# Reshaping a minibinder against YbeY

The surface this binder covered on YbeY, a bacterial endoribonuclease, combined exposed strand, a histidine-rich patch and helices bearing acidic side chains. The 64-residue minibinder lay across it with a long N-terminal loop and two helices. All structures and binding outcomes here came from computation, not experiment.

Target sequence: MSDNTFSLSSTIAHYPTFPYREMKDAILGKKYELSVAFVGTARAQKLNVAYRQKTYVPNVLSFPLDDAHGEIYLCPEIAYPEAKDFNLTKDGYIAFLFIHGLLHLKGHDHGATMEALEQRYMKRFNIA

Starting binder: MRRKFRIYDLVPETPEEALRYARSYLEAGMIDAALRLLRQWNRRNPDDLSAAFADVFEDVARSR

Structure prediction before any mutation:
């Protein structure tokens, strides 16, 4: 049961190394079933078109499939140029986007509470 | 808007939500959060320039 609560796959050659399972467990709990996929821009865009009817390439999409099961898709190629807007390293920005997605799956929405939680988890996992 | 579940991006789904969140950040004194939200919104929705967005940008400028 617990061994099947986190999966990570990639269709791209490189993505940043972080303790993704530990981050997921800290925010969503060990019993939450999360699938994470790193994808290129074409696949990211297709997901956005198919599920949100938006044509831009998203850097992160979070799918709360049910109360204890979700999916997160991350696209580093479109994300990396945005990192400076957040005063983060390219790799740190990917970790930030992952935390952001996890907090949405937990039920948070944009606002001061979510911003505070993002900063707290980034500090906890030493993300810059 | 009909919901079985919401799919989340970095930015809000609609311009009305984006404006609401940006103003909420301003009311909380979180100027940089408001600017980041609007910048990220505009990057994804470059044709979505309106008087309401201009007003929020002006309010942010006055808050500094």
């Amino acid at each position: 049961m617990s061994d099947n609560t986190f999966s990570l796959s990639s269709t791209i050659a490189h993505y940043p190394t972080f303790p993704y399972r530990e981050m997921k467990d800290a925010i969503l709990g060990k019993k939450y079933e999360l699938s994470v996929a790193f994808v290129g821009t074409a696949r990211a865009q297709k997901l956005n078109v198919a599920y949100r009817q938006k044509t831009y390439v998203p850097n992160v999409l979070s799918f709360p499939l049910d109360d204890a099961h979700g999916e997160i898709y991350l696209c580093p190629e479109i994300a990396y140029p945005e990192a400076k807007d957040f005063n983060l390293t390219k790799d740190g920005y990917i970790a930030f986007l992952f935390i952001h997605g996890l907090l949405h799956l937990k039920g948070h929405d944009h606002g001061a509470t979510m911003e505070a939680l993002e900063q707290r988890y980034m500090k906890r996992f030493n993300i810059a | 808007m009909r919901r079985k579940f919401r799919i989340y991006d970095l930015v809000p789904e609609t311009p009305e939500e984006a404006l609401r969140y940006a103003r909420s950040y301003l009311e909380a004194g979180m100027i940089d959060a408001a600017l980041r939200l609007l910048r990220q919104w505009n990057r994804r929705n470059p044709d979505d320039l309106s008087a309401a967005f201009a007003d929020v940008f002006e309010d942010v400028a006055r808050s500094r």

Each mutant was built on the running best and compared with it.

## Mutant 1

Replacing Asp9 with Gly and Glu13 with Val, both in the binder's N-terminal loop, gave a gain in predicted binding over the starting design. Asp9 had formed a salt bridge with target Arg52 and a hydrogen bond to Tyr56. Glycine gave these up, but its backbone bonded to target His100. Val13 preserved a backbone bond to target Lys54 and added packing against Arg52. The loop may have settled better without the two acids. Both replacements were carried forward.

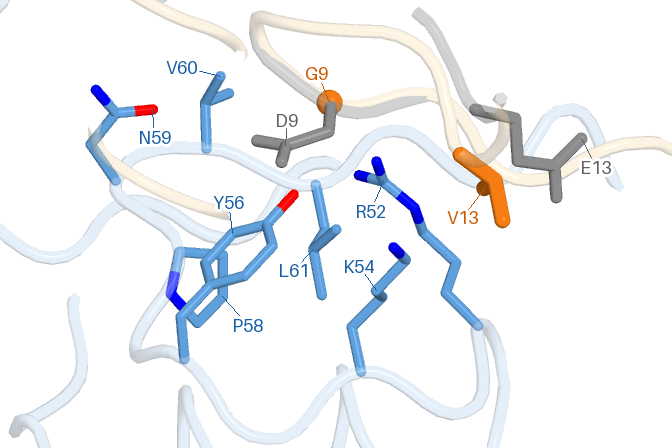
Asp9 to Gly and Glu13 to Val near target Arg52, Lys54 and Tyr56, with old side chains gray, new ones orange and target residues blue. Dashes in these pictures mark polar contacts in a single prediction; the text counts only contacts that most of the models share.

## Mutant 2

Under Ile7 to Trp, Met30 to Phe and Ala33 to Ser, predicted affinity moved downward. In the loop, Trp7 retained isoleucine's contacts with target Tyr51, Arg52, Leu61 and Phe63, and also reached Tyr73. Phe30 lay against target Ala112 and Glu115 as methionine had, while Ser33, in the second helix, added a hydrogen bond to Glu115. These contacts did not explain the loss.

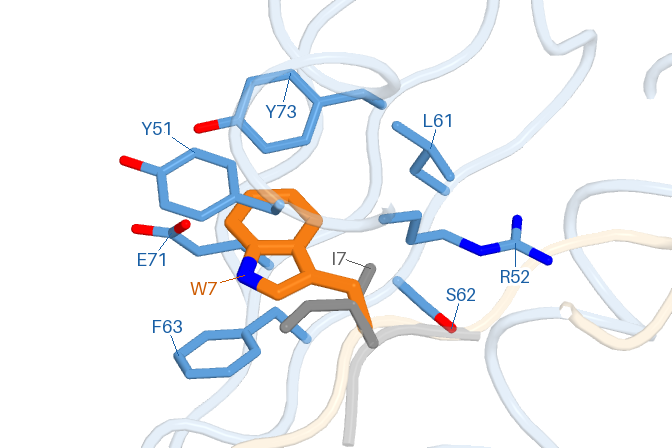
Ile7 to Trp among target Tyr51, Arg52, Leu61, Phe63 and Tyr73.

## Mutant 3

Against the running best, Tyr8 to Gln with Tyr25 to Phe ranked far lower for predicted binding. The complex could not be modelled reliably. Tyr8 had paired its backbone with target Ser62 and packed against Pro64 and His104. Tyr25, in the first helix, had hydrogen-bonded to target Gly111 and Glu115. Losing either the first tyrosine's ring or the second's hydroxyl could have been responsible.

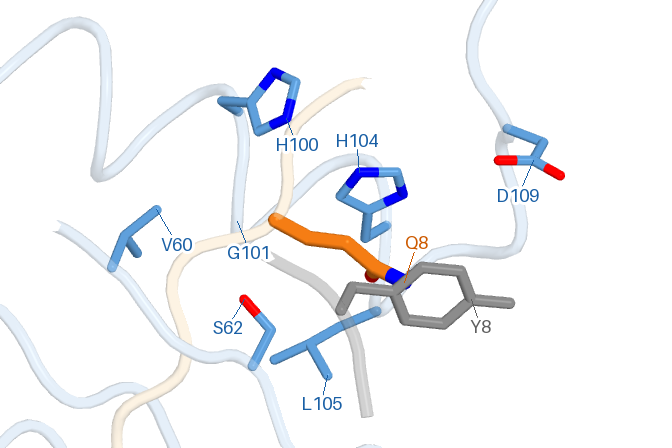
Tyr8 to Gln, laid onto the earlier design's pose, near target Ser62 and His104.

## Mutant 4

The mutant with Met1 to Leu and Arg2 to Phe showed sharply reduced predicted binding. No dependable binding arrangement emerged. Neither original residue, at the tip of the binder's loop, had touched the target consistently, so the contacts offered no explanation.

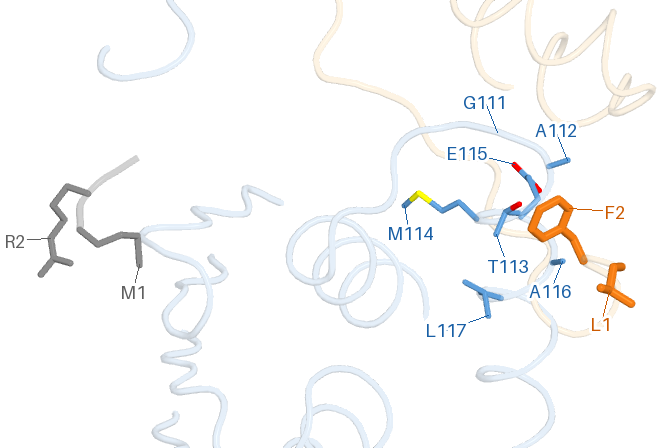
Met1 to Leu and Arg2 to Phe, laid onto the earlier design's pose, with target residues Gly111 through Leu117.

## Mutant 5

With Ile7 to Asn and Arg43 to Tyr, the running best remained much the better predicted binder. The mutant's placement was uncertain. Polar asparagine probably suited the largely hydrophobic patch around target Leu61 and Phe63 poorly, and tyrosine could not reproduce the second-helix salt bridge from Arg43 to target Asp85.

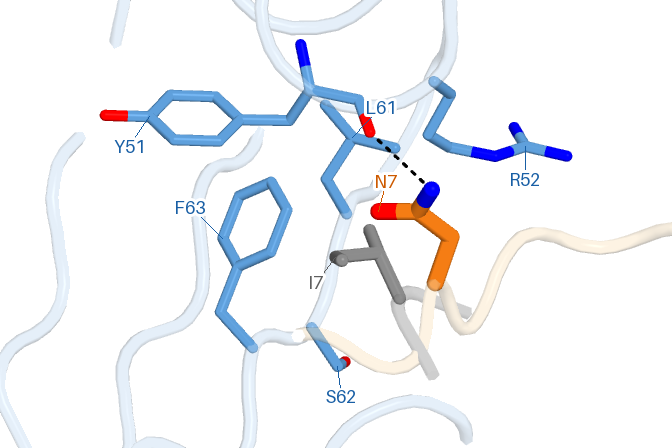
Ile7 to Asn beside target Tyr51, Leu61 and Phe63.

## Mutant 6

The predicted effect of Ile7 to Val and Ala33 to Pro on affinity was beneficial. The smaller valine kept all of isoleucine's packing partners. Pro33 rested against target Glu115, which alanine had only grazed, and proline is often tolerated near the start of a helix. Binder Leu10 also gained packing with target Phe86 and Leu97. Their separate contributions were unclear, but both replacements joined the running best.

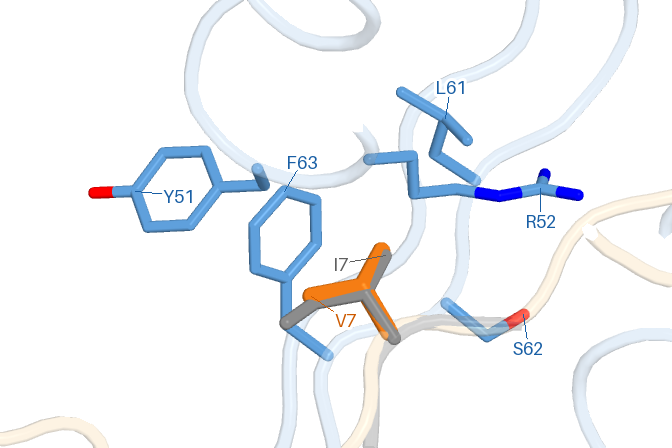
Ile7 to Val beside target Tyr51, Arg52, Leu61 and Phe63.

## Mutant 7

Gly9 to Asp, Ile31 to Phe and Gln40 to Met brought a large predicted loss relative to the running best. Asp9 recovered its bonds to target Arg52 and Tyr56, but neighbouring Leu10 lost contact with target Asn59. In the second helix, position 31 stayed clear of the target, and Met40 lacked glutamine's hydrogen bond to target Asp85. A restored salt bridge was evidently no guarantee of improvement.

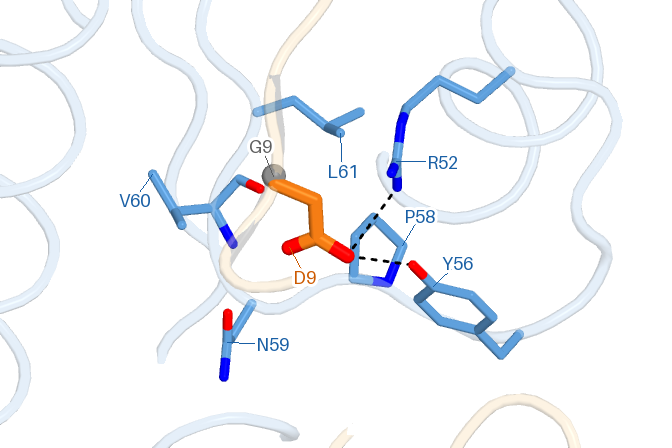
Gly9 to Asp near target Arg52, Tyr56 and Asn59.

## Mutant 8

Under Ser24 to Asp and Gln40 to Met, predicted affinity hardly moved. Neither residue at position 24, in the first helix, engaged the target steadily. Met40 gave up the bond to target Asp85 but still packed against Phe86. That bond therefore seemed dispensable, pointing to the other replacements as the likelier trouble in mutant 7. The running best stayed unchanged.

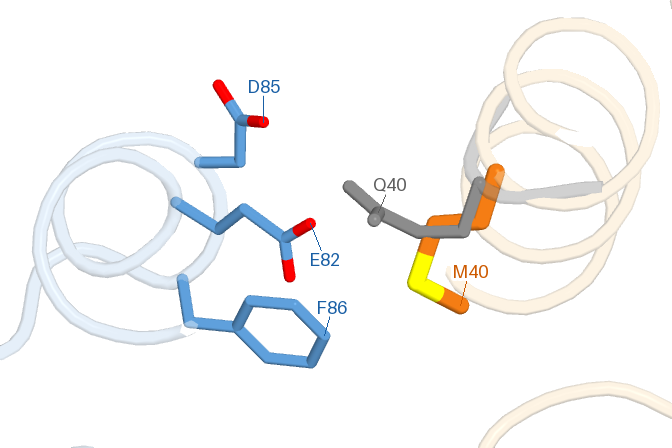
Gln40 to Met near target Glu82, Asp85 and Phe86.

## Mutant 9

Gly9 to Asn with Leu10 to Ala ranked far below the running best for predicted binding. No trustworthy model of the complex resulted. Leu10 had nestled among target Asn59, Phe86, Leu97 and His100, a space alanine was probably too short to fill. Adding a side chain at position 9 may also have disturbed the loop.

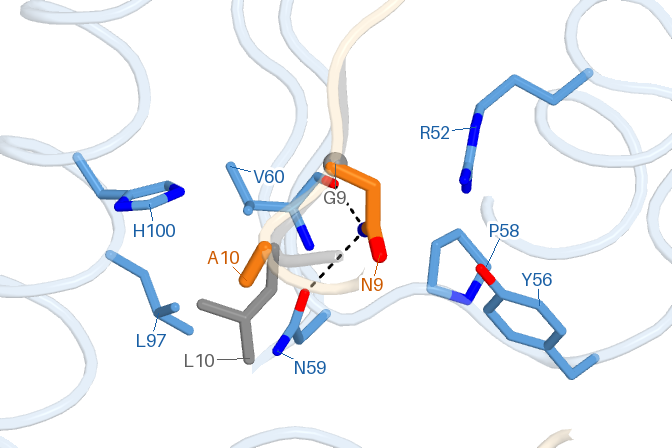
Gly9 to Asn and Leu10 to Ala near target Asn59, Leu97 and His100.

## Mutant 10

The mutant carrying Phe5 to Leu, Arg6 to Asp and Arg43 to Lys showed greatly reduced predicted binding. Its position on the target was unresolved. The loop's Phe5 had covered target Phe63, Pro64 and Leu65, while Arg6 had made only glancing contact. Lysine preserved the charge with which Arg43 met target Asp85, though not its geometry. No single replacement could be blamed.

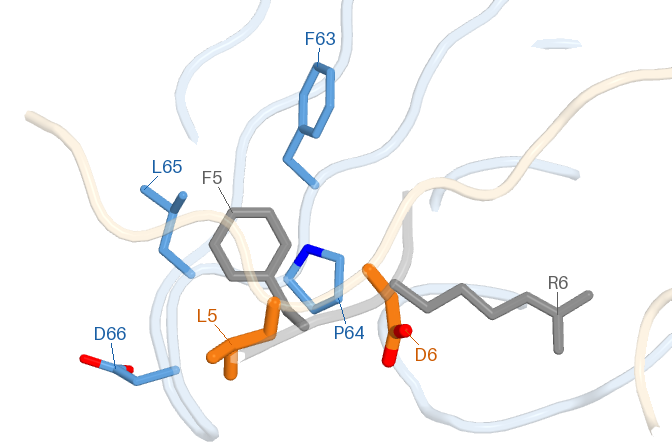
Phe5 to Leu and Arg6 to Asp beside target Phe63, Pro64, Leu65 and Asp66.

## Mutant 11

With Ser24 to Asp and Arg44 to Tyr, the running best was roughly matched in predicted binding. Asp24 again made no lasting contact. At the end of the second helix, Tyr44 maintained packing against target Tyr56 and exchanged arginine's salt bridge with Glu82 for a hydrogen bond and packing, apparently an even trade. The pair was not adopted.

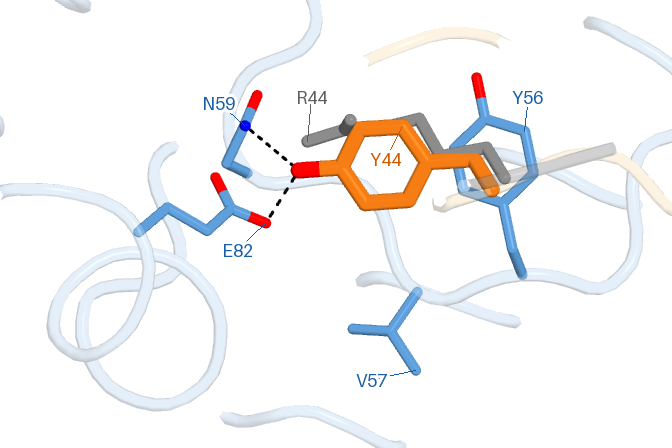
Arg44 to Tyr near target Tyr56 and Glu82.

## Mutant 12

The expected effect of Arg6 to Asn and Arg44 to Leu on affinity was detrimental. Asn6, like arginine, only brushed target Ser62 and Pro64. Leu44 still met target Tyr56 but offered Glu82 no polar partner, a plausible cost. Binder Tyr25 also lost its packing against target His110 and its bond to Gly111.

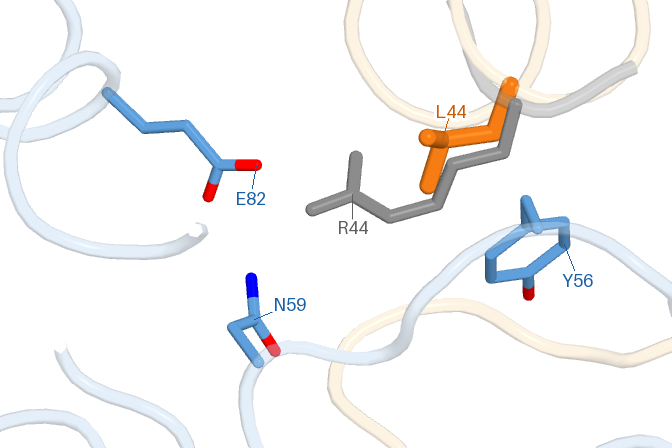
Arg44 to Leu near target Tyr56, Asn59 and Glu82.

## Mutant 13

Val11 to Leu and Met30 to Ile produced a large loss in predicted binding against the running best. Leu11 retained the loop's backbone bond to target Arg52. Between the binder's helices, Ile30 touched target Ala112 but no longer Glu115, perhaps lacking methionine's reach. These modest changes did not account for so steep a drop.

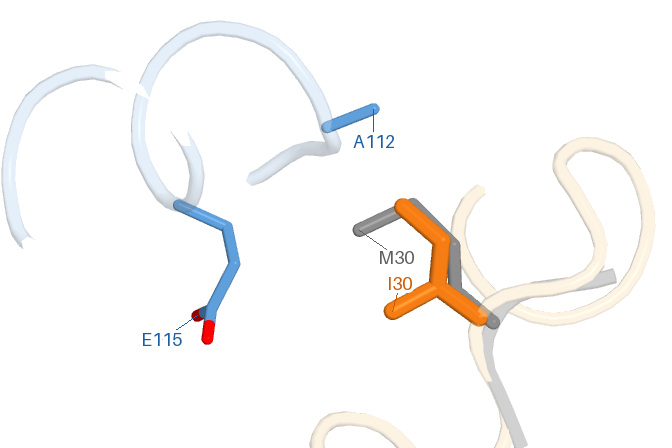
Met30 to Ile beside target Ala112 and Glu115.

## Mutant 14

Under Pro33 to Ala and Arg44 to His, predicted affinity fell steeply. Alanine surrendered most of proline's contact with target Glu115, and binder Leu10 lost touch with target Phe86. His44 packed against target Tyr56 and hydrogen-bonded to Glu82, much as tyrosine had. That similarity cast some suspicion on removing the proline, though neither replacement was tested alone.

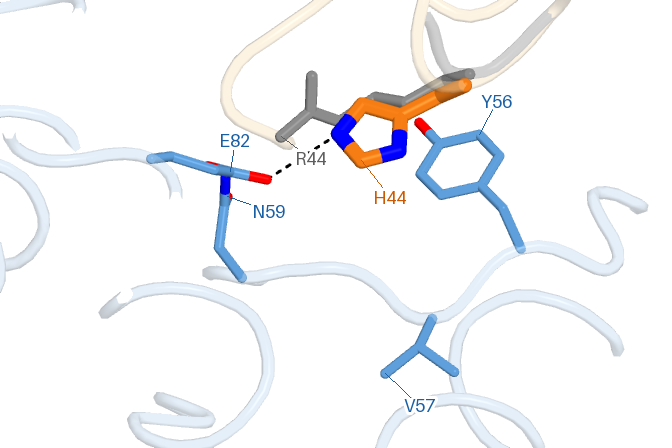
Arg44 to His near target Tyr56 and Glu82.

## Mutant 15

Phe5 to Asn, Gln40 to Met and Arg44 to Glu ranked far beneath the running best for predicted binding. Asn5 bonded to the backbone of target Pro64 but abandoned Phe63 and Leu65. Glu44 placed a negative charge beside target Glu82. Since Met40 had been tolerated before, lost hydrophobic packing and charge repulsion were the likelier causes.

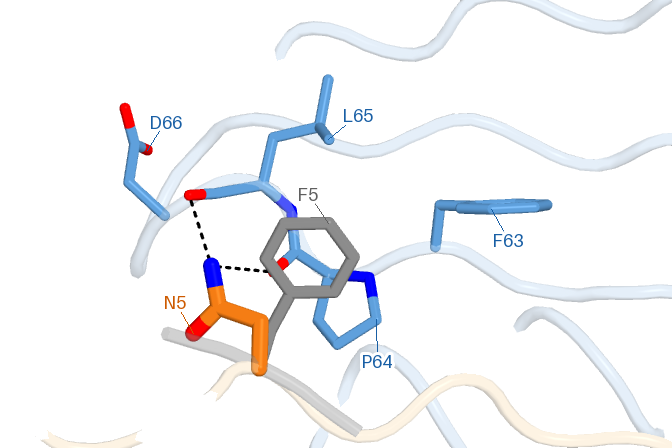
Phe5 to Asn beside target Phe63, Pro64 and Leu65.

## Mutant 16

The mutant combining Tyr21 to Ala, Ser24 to Asp and Arg44 to Tyr showed improved predicted binding. It differed from mutant 11 only at position 21, singling out alanine as decisive in this background. Ala21, in the first helix, lost tyrosine's hydrogen bond to target Asp109 but still touched His110. Asp24 now packed against target Gly111 and bonded to the backbone of Ala112, while Tyr44 again engaged Tyr56 and Glu82. The backbone of binder Gly9 gained bonds to target His104 and His110. Removing the bulky ring may have let the binder sit closer. All three replacements were kept.

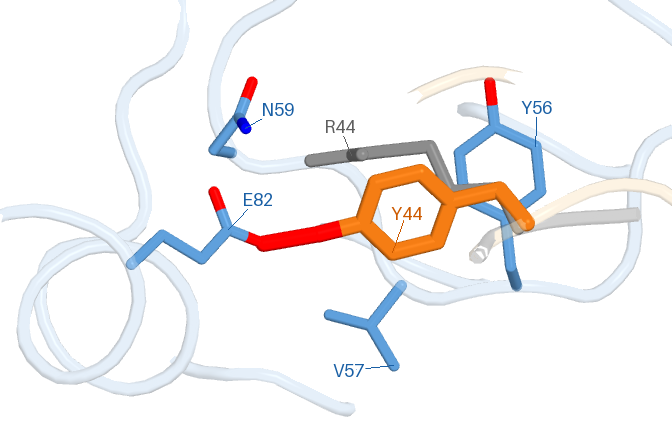
Arg44 to Tyr with target Tyr56, Val57, Asn59 and Glu82.

## What the predictions favored

Mutant 16 was the best design overall, with a confidently modelled interface and far better predicted binding than the start.

Final binder: MRRKFRVYGLVPVTPEEALRAARDYLEAGMIDPALRLLRQWNRYNPDDLSAAFADVFEDVARSR

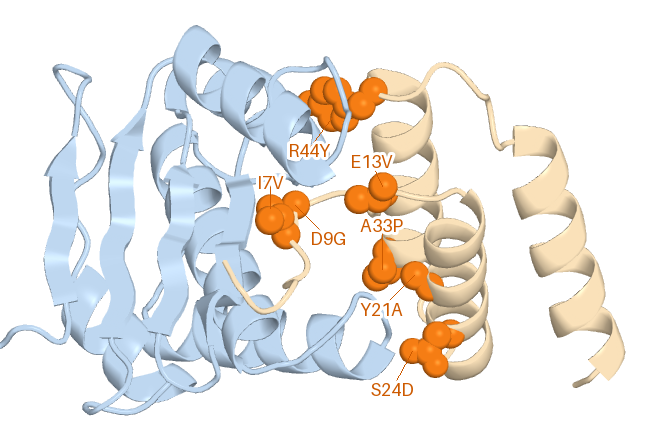
The final complex, with the target pale blue, the binder pale orange and side chains differing from the start shown as orange spheres.

In the binder's loop, the predictions favored aromatic Phe5 and Tyr8 flanking target Pro64, compact Val7 against Leu61 and Phe63, and hydrophobic Leu10 beside Phe96 and Leu97. Gly9 presented its backbone to the target's histidines, and Val13 covered target Arg52.

Along target His110 to Glu115, they favored a small residue at binder position 21, alongside Asp24, Tyr25, Met30 and Pro33. The second helix met the target's acids with arginines, including Arg43 at Asp85, while position 44 accepted Arg or Tyr against Tyr56 and Glu82.

Most replacements came in groups, so the warnings are tentative. The predictions argued against polar residues at binder positions 5 and 7, tryptophan at 7, a side chain at 9, a shortened one at 10, and an acid facing target Glu82.